The binder covers a patch of the bacterial hydrolase YdeN where a helix exposes the nonpolar side chains of proline, leucine and methionine. Polar and charged groups border this patch, several of them from the N-terminus and the end of a neighbouring helix.

Target sequence: MKASQLDILIIPGYKGSGPDHWQTRWERKLSTARRVEQAHWSKPVREEWVEKVEIAIAQATKPVFIIAHSLGVPTAIHAVARGAEKVRGAFFVAPPDVTNKKTCPKHLMTFGPYHCAKLPFPSVVVASRNDEFCQFSVAEKLSNDWGAFSVDAGQSGHINAESGHGPWPEGLMIFSHFLAKL

The starting design is a 63-residue minibinder that meets this surface with two helices and their connecting loop.

Starting sequence: SKMKKLIEFIKSLLKMIEEVLDQFLDDPKIDPEEFIELIISLTEIFPKQVKDKIKKLIEEEKK

Structure prediction before any mutation:
């Protein structure tokens, strides 16, 4: 499929995605992409965040494609667990380990545990070998649980603007290849 | 052979670049500044990926 045929939901993580973040740049490049807005990016409340995603999915008039980063990943998982009929696929980047006290701040842990059932749509998990919020083996387990295709991003930090992922051509290649196979 | 593996990698990389560009062919609201940034990024990534692949193939040969 082409991006123009999809209602693309951009789901940022904790503190949102600033102007240099790859999600913000993709939102500007993809005419059918729109951001799921949250009231308080630095004060995440799981039920509020999940409801915003559910509303965005319900408002879609095209098949939904999800692009989620960090805390946006468990948010999207909880939303689709309640209704995935409109969802055609998902691109999950750098999921945090929301059950690990040593790597996950307390306010992110309220988004745990992940729903571990196989997703009723194709998905990709892009994981970094040195993500401070998730061991690579945990991201691989999540990918297997969801029936997602796992992508090893190497030493890519948390795959955000701080780790150098503003212009992220490698990510666009993965995303575009995945869409071509839908 | 190592040369065959390198050629197949280059073909795959070019196909992935083509797939990125194809997302914008029919988009009526292309932002020209964002598109130029994309082209620059793809131009910069190609030689890096090829160099990294060559390094990997050389290291495999030493084993």
């Amino acid at each position: 499929m082409k991006a123009s045929q999809l209602d693309i939901l951009i789901i940022p993580g904790y503190k949102g995605s600033g102007p240099d973040h790859w999600q913000t740049r993709w939102e500007r490049k993809l005419s059918t992409a729109r951001r799921v807005e949250q009231a308080h990016w630095s004060k995440p409340v799981r039920e509020e965040w999940v409801e915003k995603v559910e509303i965005a999915i319900a408002q879609a008039t095209k098949p939904v494609f999800i692009i989620a980063h960090s805390l946006g990943v468990p948010t999207a998982i909880h939303a689709v667990a309640r209704g995935a009929e409109k969802v055609r696929g998902a691109f999950f980047v750098a999921p945090p380990d929301v059950t690990n006290k040593k790597t996950c701040p307390k306010h992110l842990m309220t988004f745990g545990p992940y729903h571990c059932a196989k997703l009723p749509f194709p998905s990709v998990v892009v994981a970094s070998r040195n993500d401070e919020f998730c061991q690579f083996s945990v991201a691989e387990k999540l990918s297997n649980d969801w029936g997602a295709f796992s992508v090893d991003a190497g030493q890519s930090g948390h795959i955000n603007a701080e780790s150098g992922h503003g212009p992220w051509p490698e990510g666009l290649m993965i995303f575009s290849h995945f869409l071509a196979k839908l | 052979s190592k040369m065959k593996k390198l050629i197949e990698f280059i073909k795959s990389l070019l196909k992935m670049i083509e797939e990125v560009l194809d997302q914008f062919l029919d988009d009526p609201k292309i932002d020209p500044e964002e598109f130029i940034e994309l082209i620059i990024s793809l131009t910069e990534i190609f030689p890096k990926q090829v160099k990294d692949k060559i390094k990997k193939l050389i290291e495999e040969e030493k084993k």

All structures here are computed, and every statement about binding rests on a prediction rather than a measurement. Each round alters the best design so far, called the parent, and is compared with it. Changes are always to the binder.

## Round 1: L13M/M16A/F24L/E34P

With L13M/M16A/F24L/E34P, predicted binding is much weaker. In the parent, Leu13 and Met16 rest on target Met173, Phe24 lies against target Lys29 and Leu30, and Glu34 forms a salt bridge with that lysine. The variant cannot be placed reliably. Proline removes the charge and may distort helix 2, but any of the four changes could contribute.

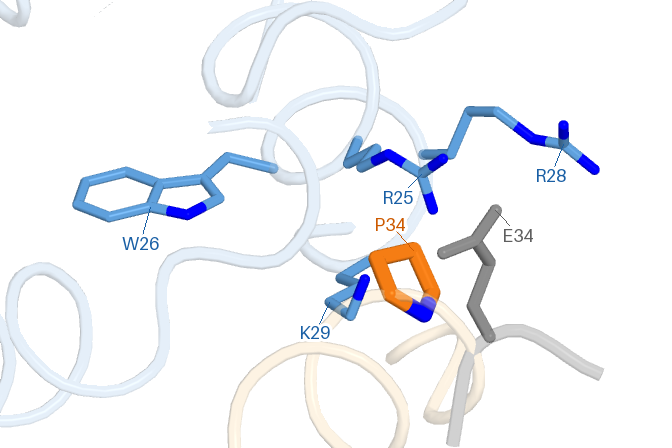
E34P laid onto the parent's pose near target Arg28 and Lys29, with the old side chain gray, the new one orange and target residues blue. These views use one predicted model apiece and draw its polar contacts as dashes; the text follows the consensus of the predictions, so the two can differ.

## Round 2: I17K/E19D/K29E/E37R

The I17K/E19D/K29E/E37R variant ranks lower. The parent's Glu19 hydrogen-bonds to target His177, and its Glu37 pairs with target Arg25 and Lys29. A shorter aspartate may fail to reach the histidine, while arginine would face like charges. Both are inferences, since the changes come together and yield no dependable pose.

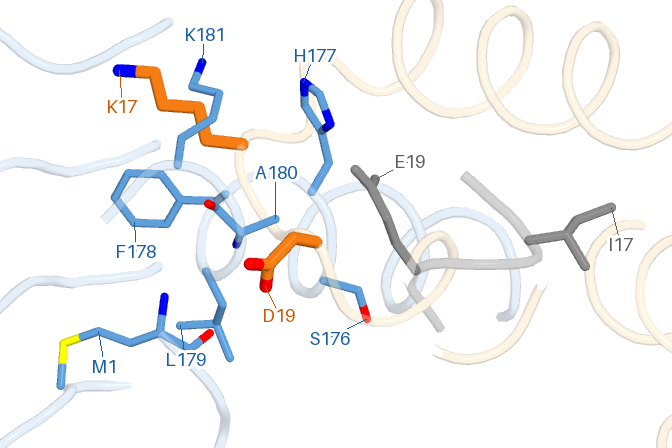
E19D and I17K superimposed on the parent's pose near target Ser176, His177 and Ala180.

## Round 3: Q23L

Q23L leaves predicted binding about the same. Gln23, in binder helix 1, hydrogen-bonds to the backbone of target Ala3, whereas leucine lies against target Leu30 and Phe175. The salt bridges to target Lys29 also disappear. Nonpolar gains may offset polar losses, and the parent stays.

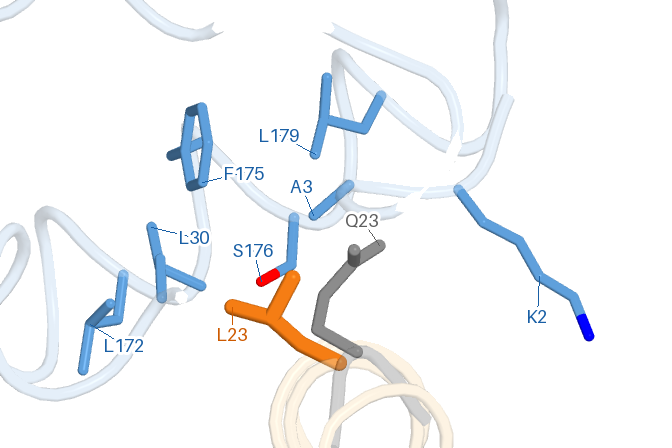
Q23L among target Ala3, Leu30 and Phe175.

## Round 4: V20W

V20W is expected to reduce affinity sharply. Val20 on binder helix 1 fits against target Leu172 and Met173, and with tryptophan no convincing complex emerges. The large indole probably needs more room than the two helices leave between them.

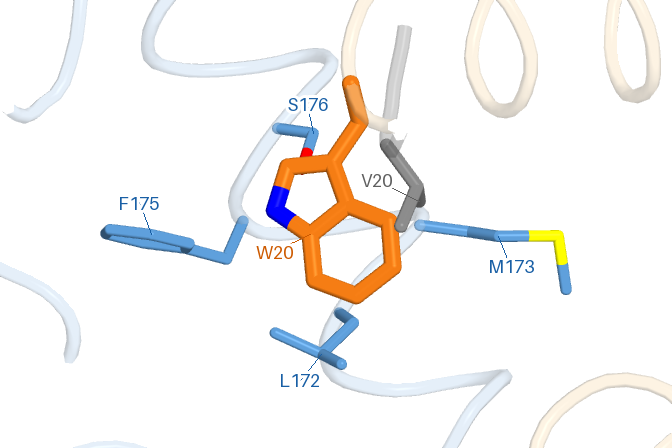
V20W laid onto the parent's pose beside target Leu172, Met173 and Ser176.

## Round 5: M16Q

M16Q ranks level with the parent and is not kept. Glutamine leans from helix 1 onto target Met173, just as methionine does. Its similar length may preserve the contact despite its polar tip.

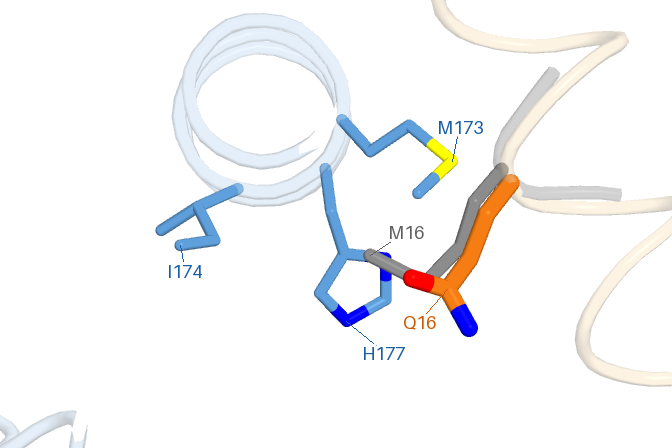
M16Q beside target Met173, Ile174 and His177.

## Round 6: L13R

L13R is expected neither to help nor to hurt. Leucine at this helix 1 site contacts target Met173, which arginine only grazes. Binder Ile17 and Leu42 now settle against that methionine, perhaps compensating. The parent keeps its leucine.

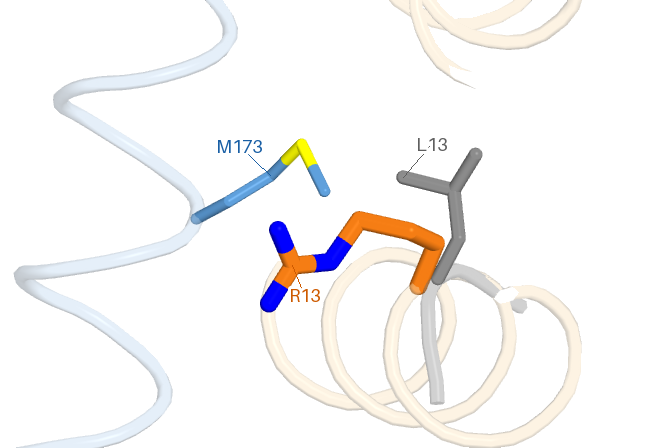
L13R next to target Met173.

## Round 7: S41L

S41L performs much like the parent in silico and is set aside. Ser41 on binder helix 2 touches target Pro169, and leucine extends to target Pro167 as well. Other contacts lapse, including the salt bridge from binder Glu37 to target Arg25, which may cancel any benefit.

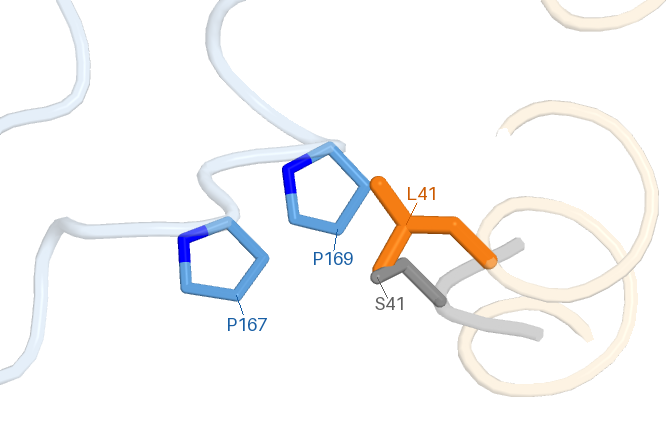
S41L with target Pro167 and Pro169.

## Round 8: F24I

F24I underperforms the parent in silico by a wide margin. Phenylalanine, near the end of binder helix 1, covers target Lys29 and Leu30, while the isoleucine variant has no trustworthy placement. A shorter, branched side chain probably cannot replace the flat ring. Losing that ring may also have mattered in round 1.

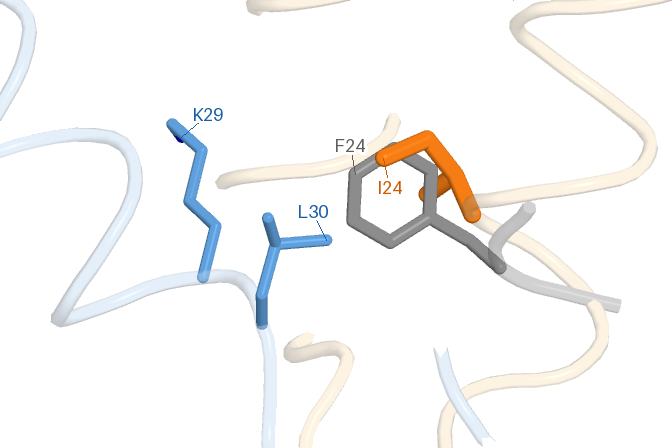
F24I beside target Lys29 and Leu30.

## Round 9: D31S/E37P/S41L/L42Y

D31S/E37P/S41L/L42Y is expected to hurt greatly. In the parent, loop residue Asp31 has no lasting target contact, and Leu42 only brushes target Pro169. S41L was neutral alone. Proline at binder position 37 removes a salt-bridging charge and could disrupt helix 2, making it a plausible cause, but the variant's pose is uncertain and the effects cannot be separated.

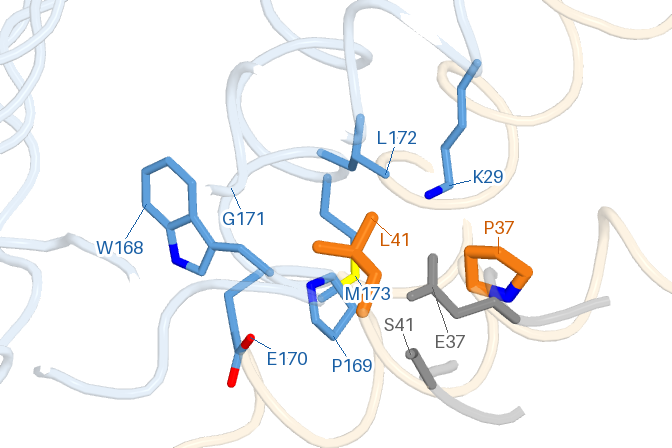
S41L and E37P superimposed on the parent's pose near target Lys29, Pro169 and Leu172.

## Round 10: S41G

Predicted binding is essentially unchanged by S41G, so serine stays. Glycine gives up most of serine's contact with target Pro169. Since both a larger and a smaller residue are tolerated, binder position 41 seems to contribute little.

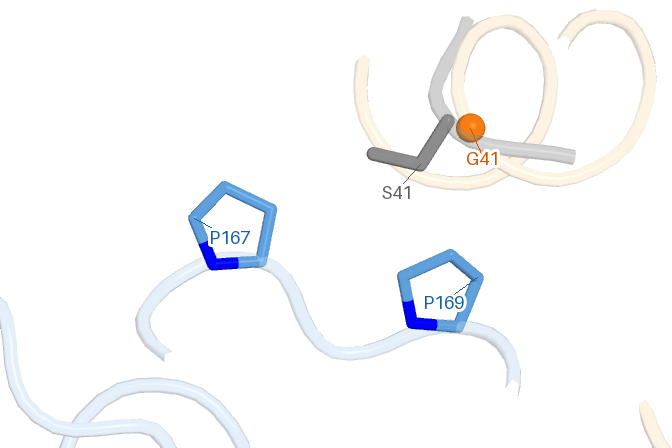
S41G near target Pro167 and Pro169.

## Round 11: I17Y

I17Y is expected to enhance affinity, and the variant becomes the parent. Isoleucine on helix 1 scarcely reaches target Met173, but tyrosine rests against it. Binder Leu42 also closes onto that methionine, and binder Met16 reaches target His177. Aromatic rings pair well with methionine, which may explain the gain along with the closer packing nearby.

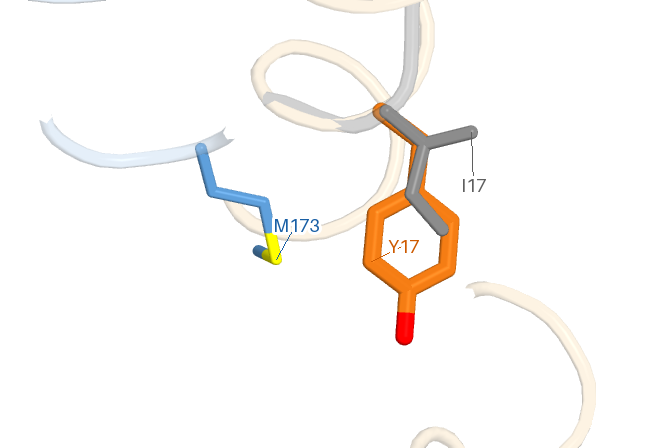
I17Y beside target Met173.

## Round 12: V20T/I45A/K48R/Q49M

V20T/I45A/K48R/Q49M outperforms the parent in silico, and all four changes are carried forward. Threonine, close to valine in shape, keeps the contact with target Leu172 and adds a hydrogen bond to target Ser176.

On binder helix 2, Ala45 still touches target Pro169 and Glu170. Arginine at 48 forms a salt bridge with target Glu170 where lysine had no steady partner, and methionine at 49 lies against target Glu170 and Met173, which glutamine only skimmed. Binder Lys56 also pairs with target Asp152, while Tyr17 and Glu34 of the binder lose contact with target Met173 and Lys29, respectively. This round alone cannot credit any single change.

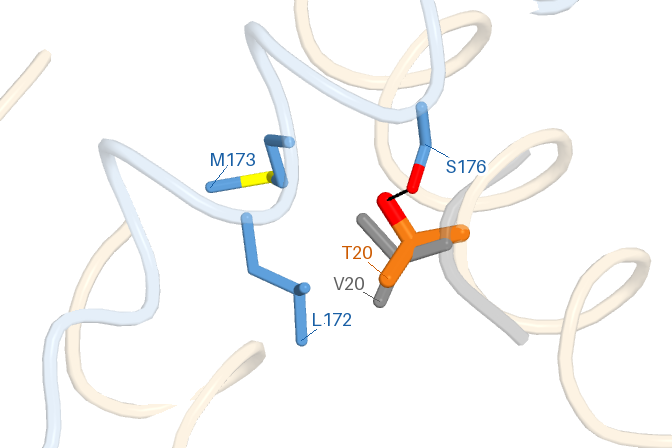
V20T among target Leu172, Met173 and Ser176.

## Round 13: L38Y

L38Y ranks lower than the parent. Leucine on helix 2 hardly meets target Leu172, whereas tyrosine presses on both it and target Lys29. However, binder Phe24 loses target Leu30, and binder Ala45 loses target Glu170. The added bulk may gain its own contacts by displacing more useful ones.

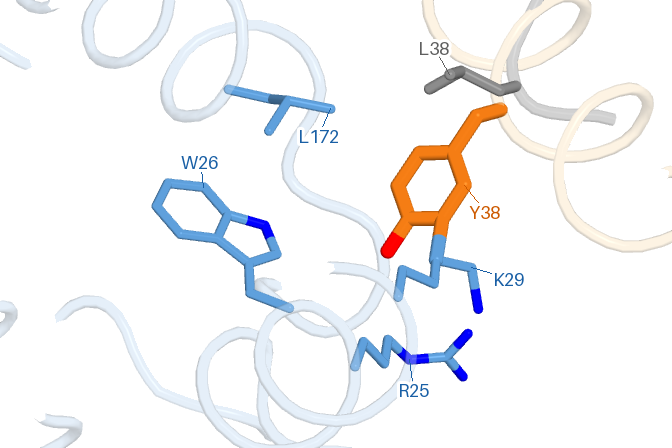
L38Y near target Arg25, Trp26, Lys29 and Leu172.

## Round 14: D27E

With D27E, predicted binding is much stronger, and the change is kept. Aspartate in the binder's loop hydrogen-bonds to the backbone of target Ser31. Glutamate bonds to both the backbone and side chain of that serine and lies against target Leu30. Binder Gln23 also gains contact with target Leu179, and binder Ile30 with target Lys29. The charge is the same, so the extra methylene probably supplies the reach to seat the loop better.

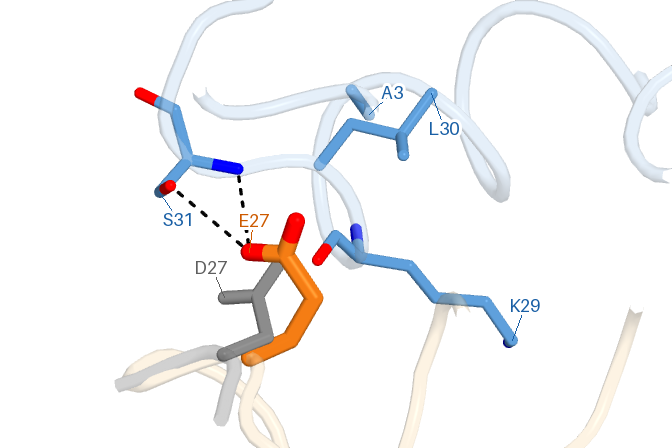
D27E beside target Lys29, Leu30 and Ser31.

## Round 15: M16A

M16A ranks about even with the parent and is not adopted. Methionine on binder helix 1 spans target Met173, Ile174 and His177, while alanine retains only the first. Together with M16Q, this suggests that the broad contact here adds little.

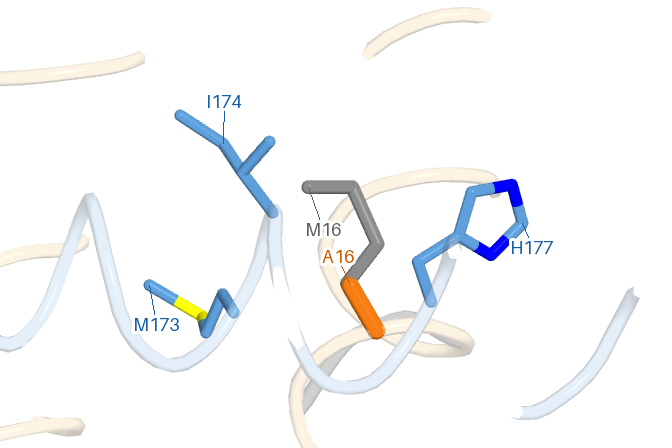
M16A facing target Met173, Ile174 and His177.

## Round 16: L42A

L42A is expected to leave affinity much as it is, and leucine remains. Alanine largely withdraws this helix 2 position from target Pro169 and Met173, and binder Thr20 loses its hydrogen bond to target Ser176. The contacts do not explain why these losses are tolerated.

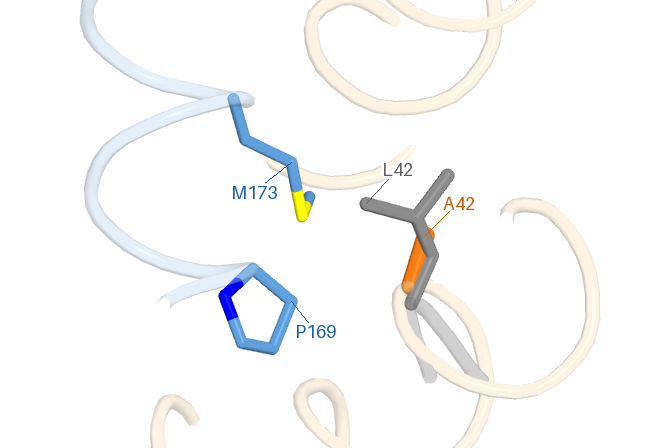
L42A with target Pro169 and Met173.

## Round 17: T20V

T20V is expected to reduce affinity. Valine touches target Leu172, Met173 and Ser176 but lacks the hydroxyl that bonds to the serine, and binder Ala45 loses target Glu170. This reversal isolates one change from round 12 and supports threonine in the present parent. The hydrogen bond may not be the whole reason, since it vanished without penalty in round 16.

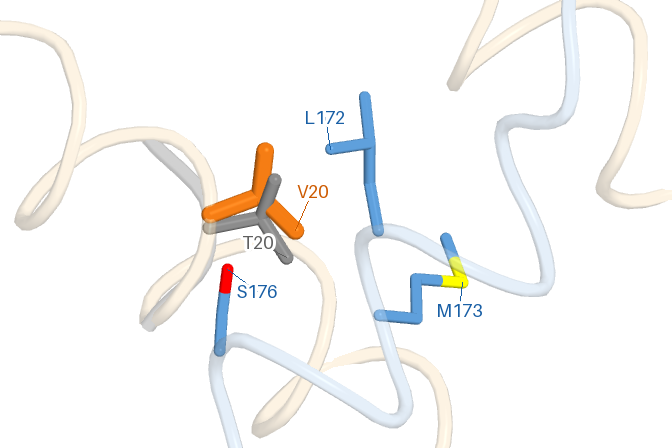
T20V against target Leu172, Met173 and Ser176.

## Round 18: Q23E/F24W/K29A/L42V

Q23E/F24W/K29A/L42V ranks far lower. Glutamate at 23 keeps glutamine's hydrogen bond to the backbone of target Ala3 but loses the one to target Met1. Tryptophan retains phenylalanine's contacts and bonds to target Ser176, while binder Thr20 loses its bond to that serine. Alanine in the loop still touches target Ser31, and valine at 42 gives up target Pro169. Losing the amide donor or crowding the interface with tryptophan could be responsible, but neither is tested alone.

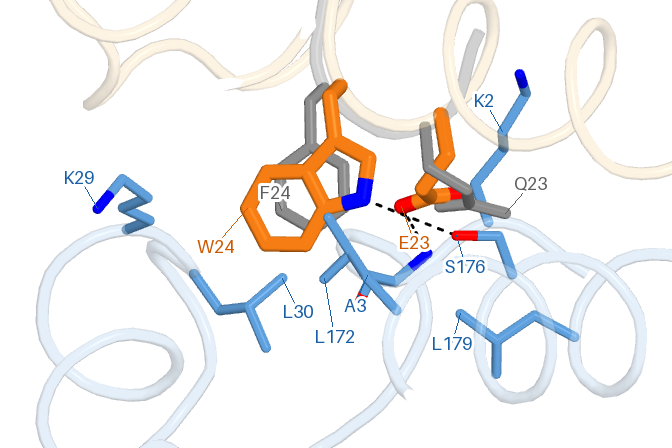
Q23E and F24W among target Lys2, Ala3, Leu30, Leu172 and Ser176.

## What the target favors

The best design comes from round 14. It carries I17Y/V20T/D27E/I45A/K48R/Q49M and ranks far higher than the start, with a confidently modelled interface.

Final sequence: SKMKKLIEFIKSLLKMYEETLDQFLDEPKIDPEEFIELIISLTEAFPRMVKDKIKKLIEEEKK

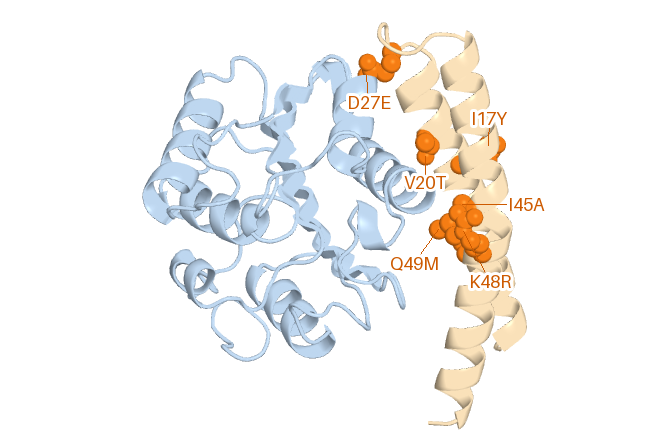
The final complex, with the target pale blue, the binder pale orange and side chains that differ from the start as orange spheres.

On binder helix 1, the predictions favor a compact threonine at 20, against target Leu172 and Ser176, and phenylalanine at 24, over target Lys29, Leu30 and Leu172. Tyrosine at 17 was favored over isoleucine, although its direct contact does not persist. Binder Glu19 and Gln23 supply hydrogen bonds to target His177 and the target's N-terminal backbone. In the loop, glutamate at 27, long enough to engage target Leu30 and Ser31, gives the clearest predicted gain.

On helix 2, the favored set places nonpolar residues at 42, 45 and 49 over target Pro169, Glu170 and Met173, with positive charges at 48 and 56 facing target Glu170 and Asp152. The separate worth of most of these is untested. Binder positions 13, 16, 41 and 42 tolerate the single changes tried.

The predictions argue against tryptophan at 20, isoleucine at 24 and tyrosine at 38. Less certainly, because they were tried only in combinations, prolines within helix 2 and a positive charge facing target Arg25 and Lys29 are also disfavored.